Designing an antibody Fv against a bacterial N-succinyltransferase

An arginine in a short loop between strands is the most distinctive residue of this site on the bacterial enzyme 2,3,4,5-tetrahydropyridine-2,6-dicarboxylate N-succinyltransferase. The neighbouring strands carry tyrosines, valines and lysines.

Target sequence: MVREDFNKAGFRYVPNAVIRKSAFVAKNAVVMPSFINIGAYVDEGTMVDTWATVGSCAQIGKNVHLSGGVGIGGVLEPLQASPTIIEDNCFIGARSEIVEGVIVEQNSVISMGVYMVKVRGYMIEKKMR

Starting Fv: VH: EVQLVESGGGLVQPGGSLRLSCAASGFPDDSYSIHWVRQAPGKGLEWIGEIIVSKGLTNVHEKFKDRFTISVDKAKNSAYLQMNSLRAEDTAVYYCTREDLNDVENFGLDVWGQGTLVTVSS VL: DIQLTQSPSSLSASVGDRVTITCRASESVSINGIQLLQWYQQKPGKAPKLLIYAASILESGVPSRFSGSGSGTDFTLTISSLQPEDFATYYCQQALSYITFGQGTKLEIK

Structure prediction before any mutation:
């Protein structure tokens, strides 16, 4: 089920973006053709750029830039105890993958083509080929 | 050819200190981590910790944090394991080994040194 | 720490036999669909050699008679037709929560 009440929400929408009905997108956000899944939260001023995917229940802070092709991990398949969180003012470089349950701390800049995963008690960035 | 070579092992008395070196050669970039793994005589493998070479970021198992430190000298392409307050149970062959950070699916240790023997005995 | 228990602790087999070694983790070693479970071979006096990563992916240069399977907590290493050079100790290893190794399985060839 997709949302159809975009004109009332105070965010900018471009045709072909898919926003699931239970997802929240705050005012002054910009949503390019992309996918925002069930239970996701996208805060004020955030840019969800072309072909980005915001996974289920992921929490995206204020003034975040999710560059083209970025994947933000979800929590519904399989079920996860911890949502993926992108804190305020982060820039996520194109085609990077932020794995389920990762927390990207405020004011972070993540390079293009990075696979960010929490293993062994800390965040590891693997480079995609 | 990528290679890792350990050195610095030897005989040391309990309470002593020893620094092991791991010389890396033939690696195309600095997108890897160096791990230290030890093996007591006749026993299995035990992970000590790691260092991400490009950032100098370390992760040492809680068991060793108060006595063992891992560092890197990028100019010499070498990693180090500083071992302090050594005990008899630290007697083992110490290996350095690589994790390649250019492969998103491979979290394995794919390049190993030959090992260096540390004997802690009075 | 995630405990890895291998079975059996040792076994003897003949050249040509199919050998199966299991590894059980005390908790899941999966993240984002990737099994952080590796298999190593170690011959006496030598460093371990990576055989399999991500539970089932064969490391370059490893003979195709080696295979791995499993997910979550239960994993298997299989040697389809045992060769004389396969005499070694085999370890499973997880990389999700620190790094831990199984206790090892010693394979002796009759």
């Amino acid at each position: 089920m997709v949302r159809e009440d975009f004109n009332k929400a105070g965010f900018r929408y471009v045709p072909n973006a898919v926003i699931r009905k239970s997802a929240f997108v705050a005012k002054n956000a910009v949503v390019m053709p992309s996918f925002i899944n069930i239970g996701a939260y996208v805060d004020e001023g955030t840019m969800v750029d072309t072909w980005a995917t915001v996974g289920s229940c992921a929490q995206i802070g204020k003034n975040v830039h999710l560059s083209g092709g970025v994947g933000i991990g979800g929590v519904l398949e399989p079920l996860q105890a911890s949502p993926t969180i992108i804190e305020d003012n982060c820039f996520i470089g194109a085609r990077s993958e932020i794995v389920e349950g990762v927390i990207v701390e405020q004011n972070s800049v993540i390079s293009m083509g990075v696979y960010m995963v929490k293993v062994r008690g800390y965040m590891i960035e693997k480079k995609m080929r | 050819e990528v290679q890792l070579v350990e050195s610095g092992g030897g005989l040391v008395q309990p309470g002593g200190s020893l620094r092991l070196s791991c010389a890396a050669s033939g690696f195309p970039d600095d997108s890897y981590s160096i791990h230290w793994v030890r093996q007591a005589p006749g026993k299995g493998l035990e992970w000590i910790g790691e260092i991400i070479v490009s950032k100098g970021l370390t992760n040492v198992h809680e068991k060793f944090k108060d006595r063992f430190t891992i560092s890197v000298d990028k100019a010499k392409n070498s990693a180090y394991l500083q071992m302090n307050s050594l005990r008899a149970e630290d007697t083992a062959v110490y290996y350095c080994t690589r994790e390649d950070l250019n492969d998103v699916e491979n979290f394995g240790l794919d390049v190993w040194g030959q090992g260096t023997l540390v004997t802690v005995s009075s | 720490d995630i405990q890895l228990t291998q079975s059996p602790s040792s076994l003897s087999a003949s050249v040509g036999d199919r050998v199966t070694i299991t590894c059980r983790a005390s908790e899941s070693v999966s993240i984002n669909g990737i099994q952080l479970l590796q298999w190593y071979q170690q011959k006496p006096g030598k460093a371990p050699k990576l055989l399999i990563y991500a539970a089932s992916i064969l490391e370059s240069g490893v003979p195709s008679r080696f295979s791995g399977s499993g997910s979550g907590t239960d994993f298997t290493l299989t040697i389809s037709s045992l060769q004389p050079e396969d005499f070694a100790t085999y370890y499973c290893q997880q990389a999700l929560s620190y790094i831990t190794f199984g206790q090892g399985t010693k394979l002796e060839i009759k």

Binder residues carry H: for the heavy chain or L: for the light chain, and target residues have no prefix. Numbering runs sequentially along each chain and follows no antibody scheme. Every structure and binding effect here is a computed estimate, presumably reasonable but never measured.

In the starting model that arginine, R120, forms salt bridges with H:E50 and H:E99 and hydrogen-bonds to the CDR-L3 backbone. CDR-H2 gathers around Y122, CDR-H3 runs along K126 to M128, and CDR-L1 covers V99, Y115 and V117. Each design is made from the current lead, the best so far, and compared with it.

1. Applied to the starting Fv, H:E50→I + H:N102→E is predicted to disfavor binding strongly. H:E50 in CDR-H2 pairs with R120 and hydrogen-bonds to Y122, and isoleucine can do neither. H:N102 in CDR-H3 only grazes K127 and R129. The variant cannot be placed reliably on the target. Losing H:E50 is the likelier cause, although this design does not separate the mutations.

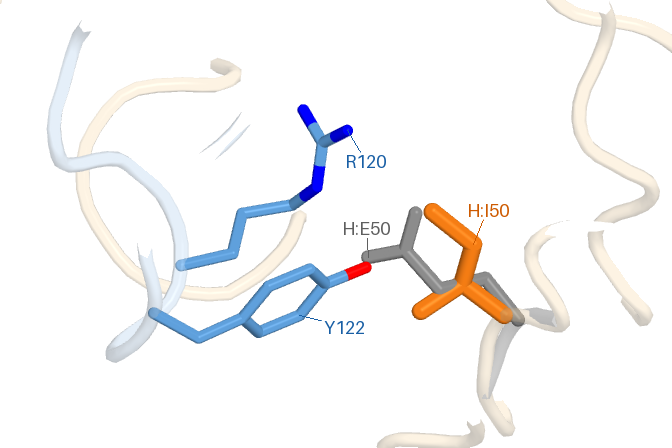
H:E50→I laid onto the earlier pose, with the old side chain gray, the new one orange, and target residues R120 and Y122 blue. In every panel, a dashed line is a polar contact in that particular model; the discussion ignores those that don't recur across predictions.

2. H:E50→M alone produces looser predicted binding than the current lead. Methionine is flexible and could plausibly lie against R120 and Y122 as glutamate does, yet no dependable pose emerges. This suggests that the position needs the carboxylate's charge and hydrogen bonding as well as its bulk.

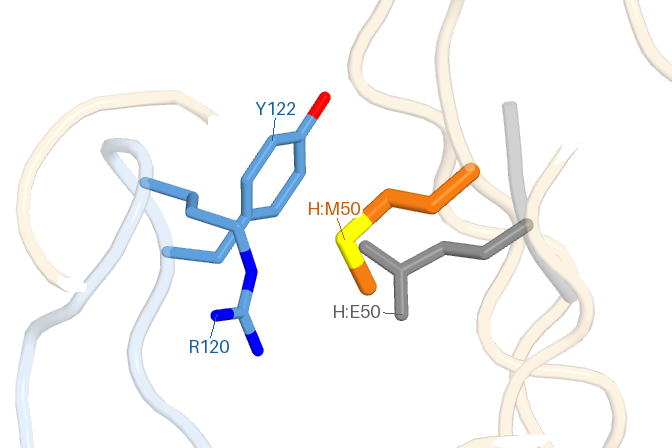
H:E50→M beside target residues R120 and Y122.

3. Introduce H:E50→G + H:L101→P and what you get is a steep decline in predicted binding. Glycine removes the side chain that meets R120 and Y122. H:L101 in CDR-H3 makes a main-chain hydrogen bond with K127, which proline, with its constrained ring and missing amide hydrogen, could disturb. The modelled complex is too uncertain to show which matters more.

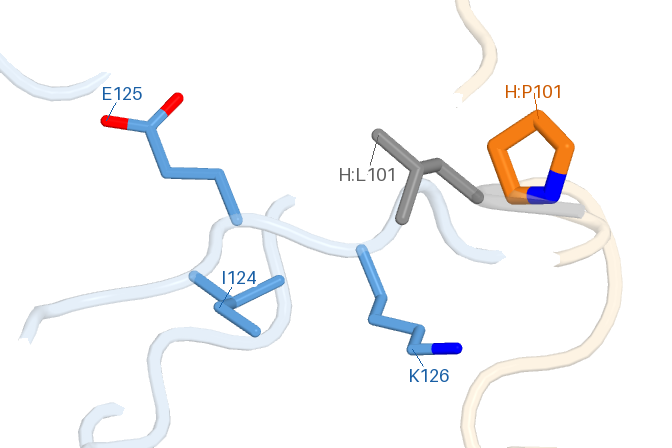
H:L101→P laid onto the earlier pose, near target residues I124, E125 and K126.

4. Modelled binding of the target deteriorates after H:F107→L. This CDR-H3 phenylalanine rests against V117, V119 and K126, whereas the leucine variant finds no convincing placement. Leucine is still hydrophobic, so the reach and flat face of the ring are probably what suit this patch.

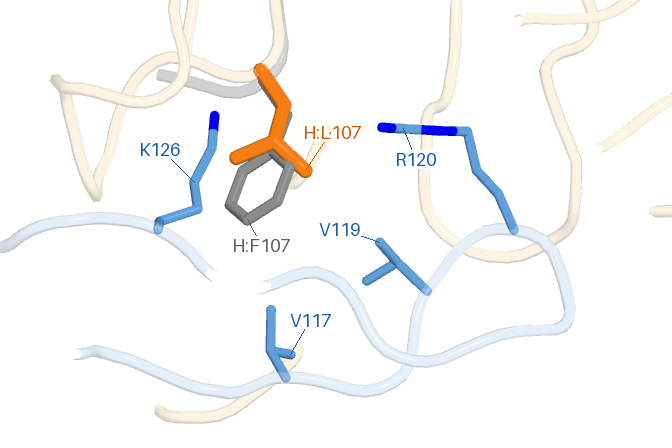
H:F107→L among target residues V117, V119, R120 and K126.

5. The predicted outcome of H:V104→Q is an improvement in engagement of the target. Valine at this CDR-H3 position touches Y115, K126 and M128. Glutamine gives up K126, keeps the others and hydrogen-bonds to the backbone of R129, while H:D103 also settles against R129. The position seems to welcome a polar side chain that can still pack. This design becomes the current lead.

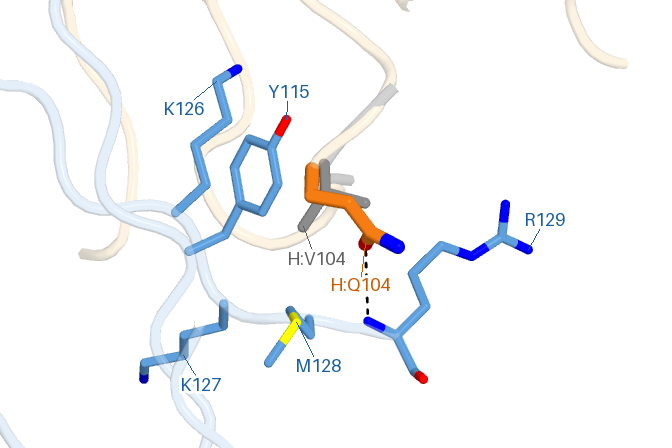
H:V104→Q with target residues Y115, K126, M128 and R129.

6. Set against the current lead, H:E99→I + H:L101→I is predicted to bind far worse. H:E99 in CDR-H3 forms salt bridges with R120 and K126, while H:L101 leans on K126 and bonds to the K127 backbone. The variant has no trustworthy pose. Removing the acid between these positive residues looks costlier than exchanging leucine for its isomer, but neither mutation is tested alone.

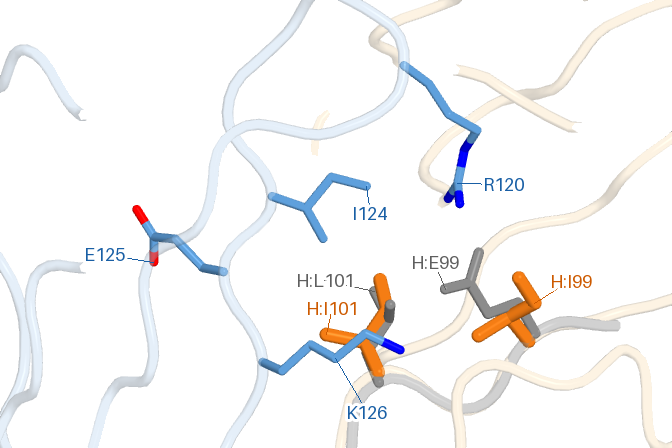
H:E99→I + H:L101→I laid onto the earlier pose, with target residues R120, I124, E125 and K126.

7. Applied to the current lead, H:H35→W heavily disfavors modelled binding. The CDR-H1 histidine just brushes R120, and tryptophan packs against it, so the contacts alone do not explain the loss. One possibility is that the larger ring crowds an arginine already closely surrounded by its partners.

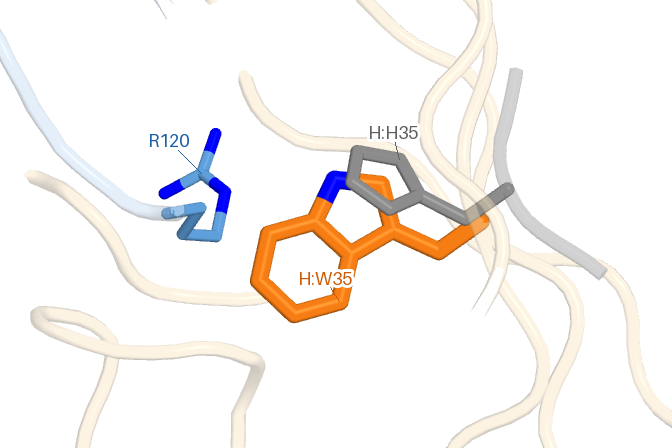
H:H35→W next to target residue R120.

8. H:N102→E + L:I31→E produces much looser computed binding than the current lead. H:N102 is peripheral, but L:I31 in CDR-L1 sits on V117, where a carboxylate would probably lose water without finding a countercharge. The new contacts cannot be read with confidence. H:N102→E also appears in design 1 and is never isolated, so it may share the blame.

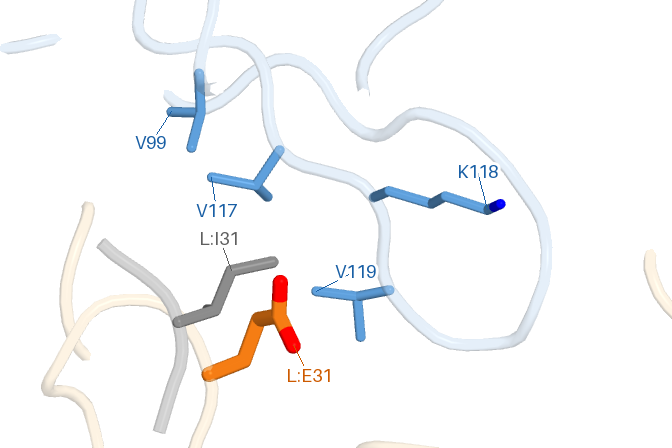
L:I31→E near target residues V99, V117, K118 and V119.

9. Introduce L:A95→E and predicted binding falls sharply. This CDR-L3 alanine hydrogen-bonds to R120 through its backbone, and the glutamate variant yields no credible pose. An acid near an arginine sounds attractive, but R120 already has H:E50 and H:E99. Another glutamate may lack room or be repelled by them.

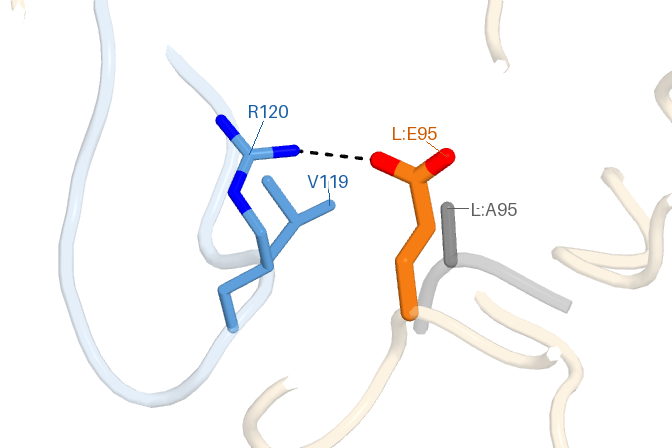
L:A95→E beside target residues V119 and R120.

10. Predicted binding improves after H:L57→K + L:N32→D. In CDR-H2, lysine lies against Y122 as leucine did, presumably using its aliphatic stem. In CDR-L1, aspartate retains the asparagine's packing on V99 and hydrogen bond to Y115. These unchanged contacts leave the gain unexplained, and neither mutation can claim it alone. Both join H:Q104 in the current lead.

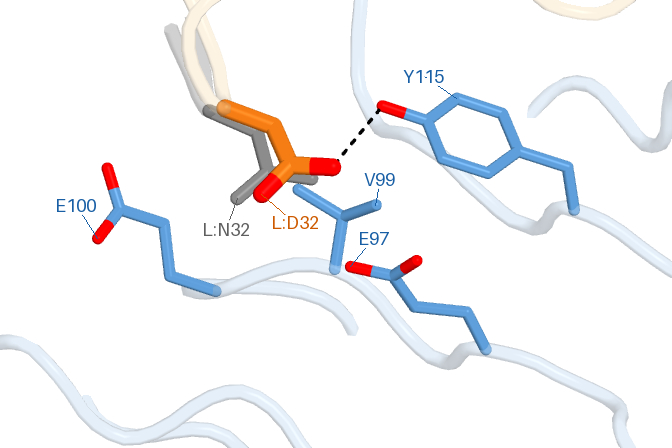
L:N32→D with target residues E97, V99, E100 and Y115.

11. The computed outcome of H:F107→I + L:I34→V is a large loss of engagement. The ring that covers V117, V119 and K126 is removed, and the CDR-L1 side chain touching Y115 is shortened. No reliable complex results. Thinner hydrophobic packing would fit design 4, though the cost cannot be divided between the mutations.

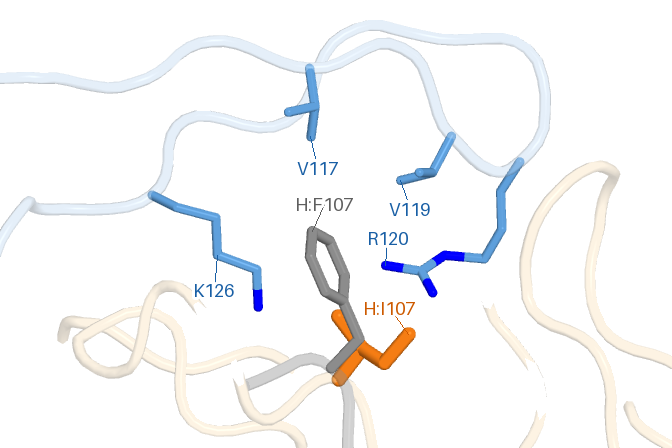
H:F107→I facing target residues V117, V119, R120 and K126.

12. The H:L101→F + H:F107→V design is expected to bind far worse than the current lead. It puts a bulky ring where leucine meets K126 and leaves only a short branch at the valine patch. Its placement is uncertain, but an aromatic residue at H:101 apparently does not make up for the one lost at H:107.

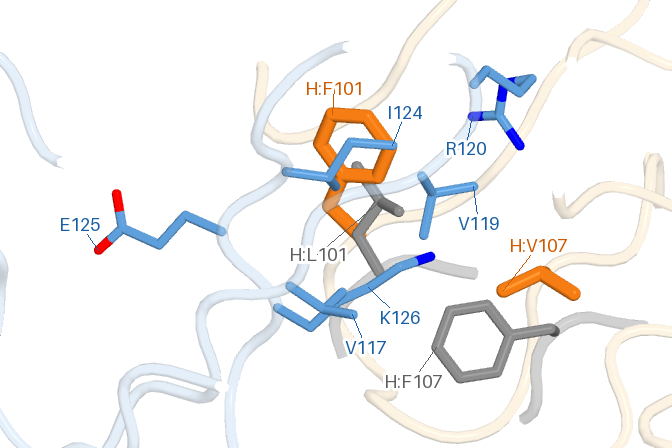
H:L101→F + H:F107→V with target residues including V117, V119, I124 and K126.

13. Applied to the current lead, L:L96→K + L:S97→G favors binding in the prediction. Lysine keeps the leucine's main-chain hydrogen bond with R120, and glycine lightly touches R120 where serine had no consistent target contact. Next door in CDR-L3, L:Y98 now packs against R120, while H:F107 loses contact with V119. Glycine may let the loop bring the tyrosine in, although the lysine could also contribute. Both mutations are carried forward.

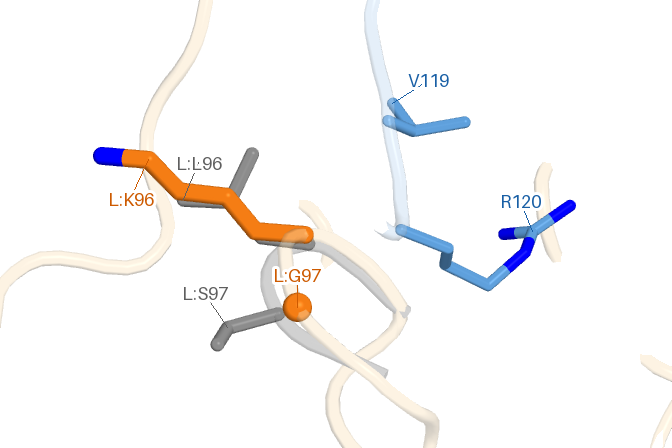
L:L96→K + L:S97→G beside target residues V119 and R120.

14. H:Q104→S produces predicted binding about equivalent to the current lead's. Serine stays on Y115, loses the M128 contact and the bond to R129, and makes a main-chain hydrogen bond with K127. H:N102 also gains a hydrogen bond to K127, and L:D32 packs against Y115. These gains may offset the losses, so the R129 bond appears replaceable. The current lead keeps glutamine.

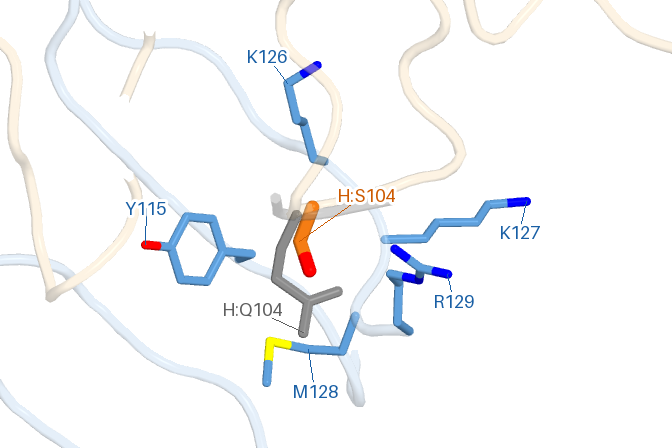
H:Q104→S with target residues Y115, K127, M128 and R129.

15. Introduce L:K96→F + L:G97→T and the result is a large decline in modelled binding. The main-chain bond and glancing contact with R120 survive, but L:Y98 no longer packs on it. L:I31 gains contact with V99, and L:D32 is no longer close to the like-charged E97, yet neither change rescues the design. A plausible reading is that the new pair disfavors the loop shape that positions L:Y98.

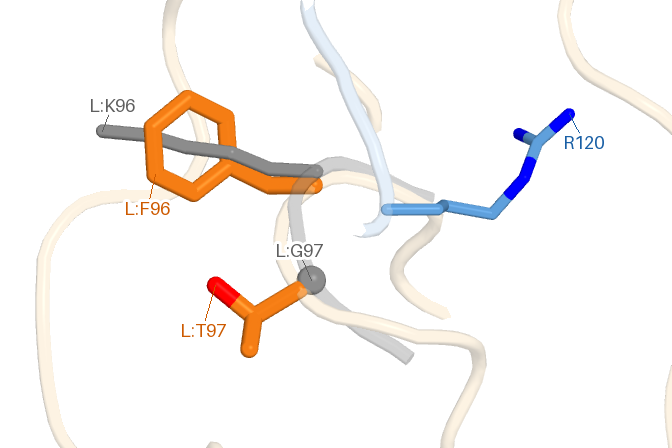
L:K96→F + L:G97→T next to target residue R120.

The best overall is design 13, which carries H:L57→K + H:V104→Q + L:N32→D + L:L96→K + L:S97→G. It is predicted to bind far better than the starting Fv, and its interface is modelled with confidence.

Final Fv: VH: EVQLVESGGGLVQPGGSLRLSCAASGFPDDSYSIHWVRQAPGKGLEWIGEIIVSKGKTNVHEKFKDRFTISVDKAKNSAYLQMNSLRAEDTAVYYCTREDLNDQENFGLDVWGQGTLVTVSS VL: DIQLTQSPSSLSASVGDRVTITCRASESVSIDGIQLLQWYQQKPGKAPKLLIYAASILESGVPSRFSGSGSGTDFTLTISSLQPEDFATYYCQQAKGYITFGQGTKLEIK

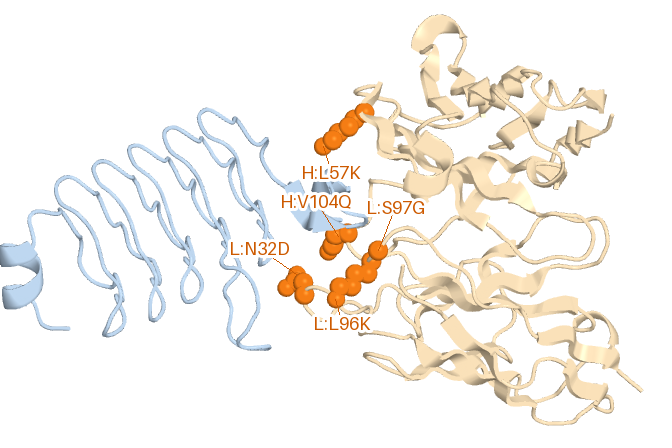
The final complex, with the target pale blue, the binder pale orange, and side chains that differ from the start as orange spheres.

The predictions favor a binder built around R120. Keep glutamate at H:50 for R120 and Y122, and at H:99 for R120 and K126. Let CDR-L3 offer backbone hydrogen bonds from L:A95 and L:K96, followed by glycine at L:97, with L:Y98 and L:I99 packing on the arginine. On the neighbouring strands, they favor phenylalanine at H:107 against V117 and K126, and the best design retains L:I31 on V117, L:I34 on Y115 and the H:L101 backbone bond to K127.

Polar side chains suit H:104, where glutamine and serine fare about equally, and H:K57 and L:D32 are favored as a pair. The predictions argue against removing the central acids, replacing the H:F107 ring with an aliphatic side chain, or adding tryptophan at H:35, glutamate at L:95, or the phenylalanine and threonine pair at L:96 and L:97 around R120.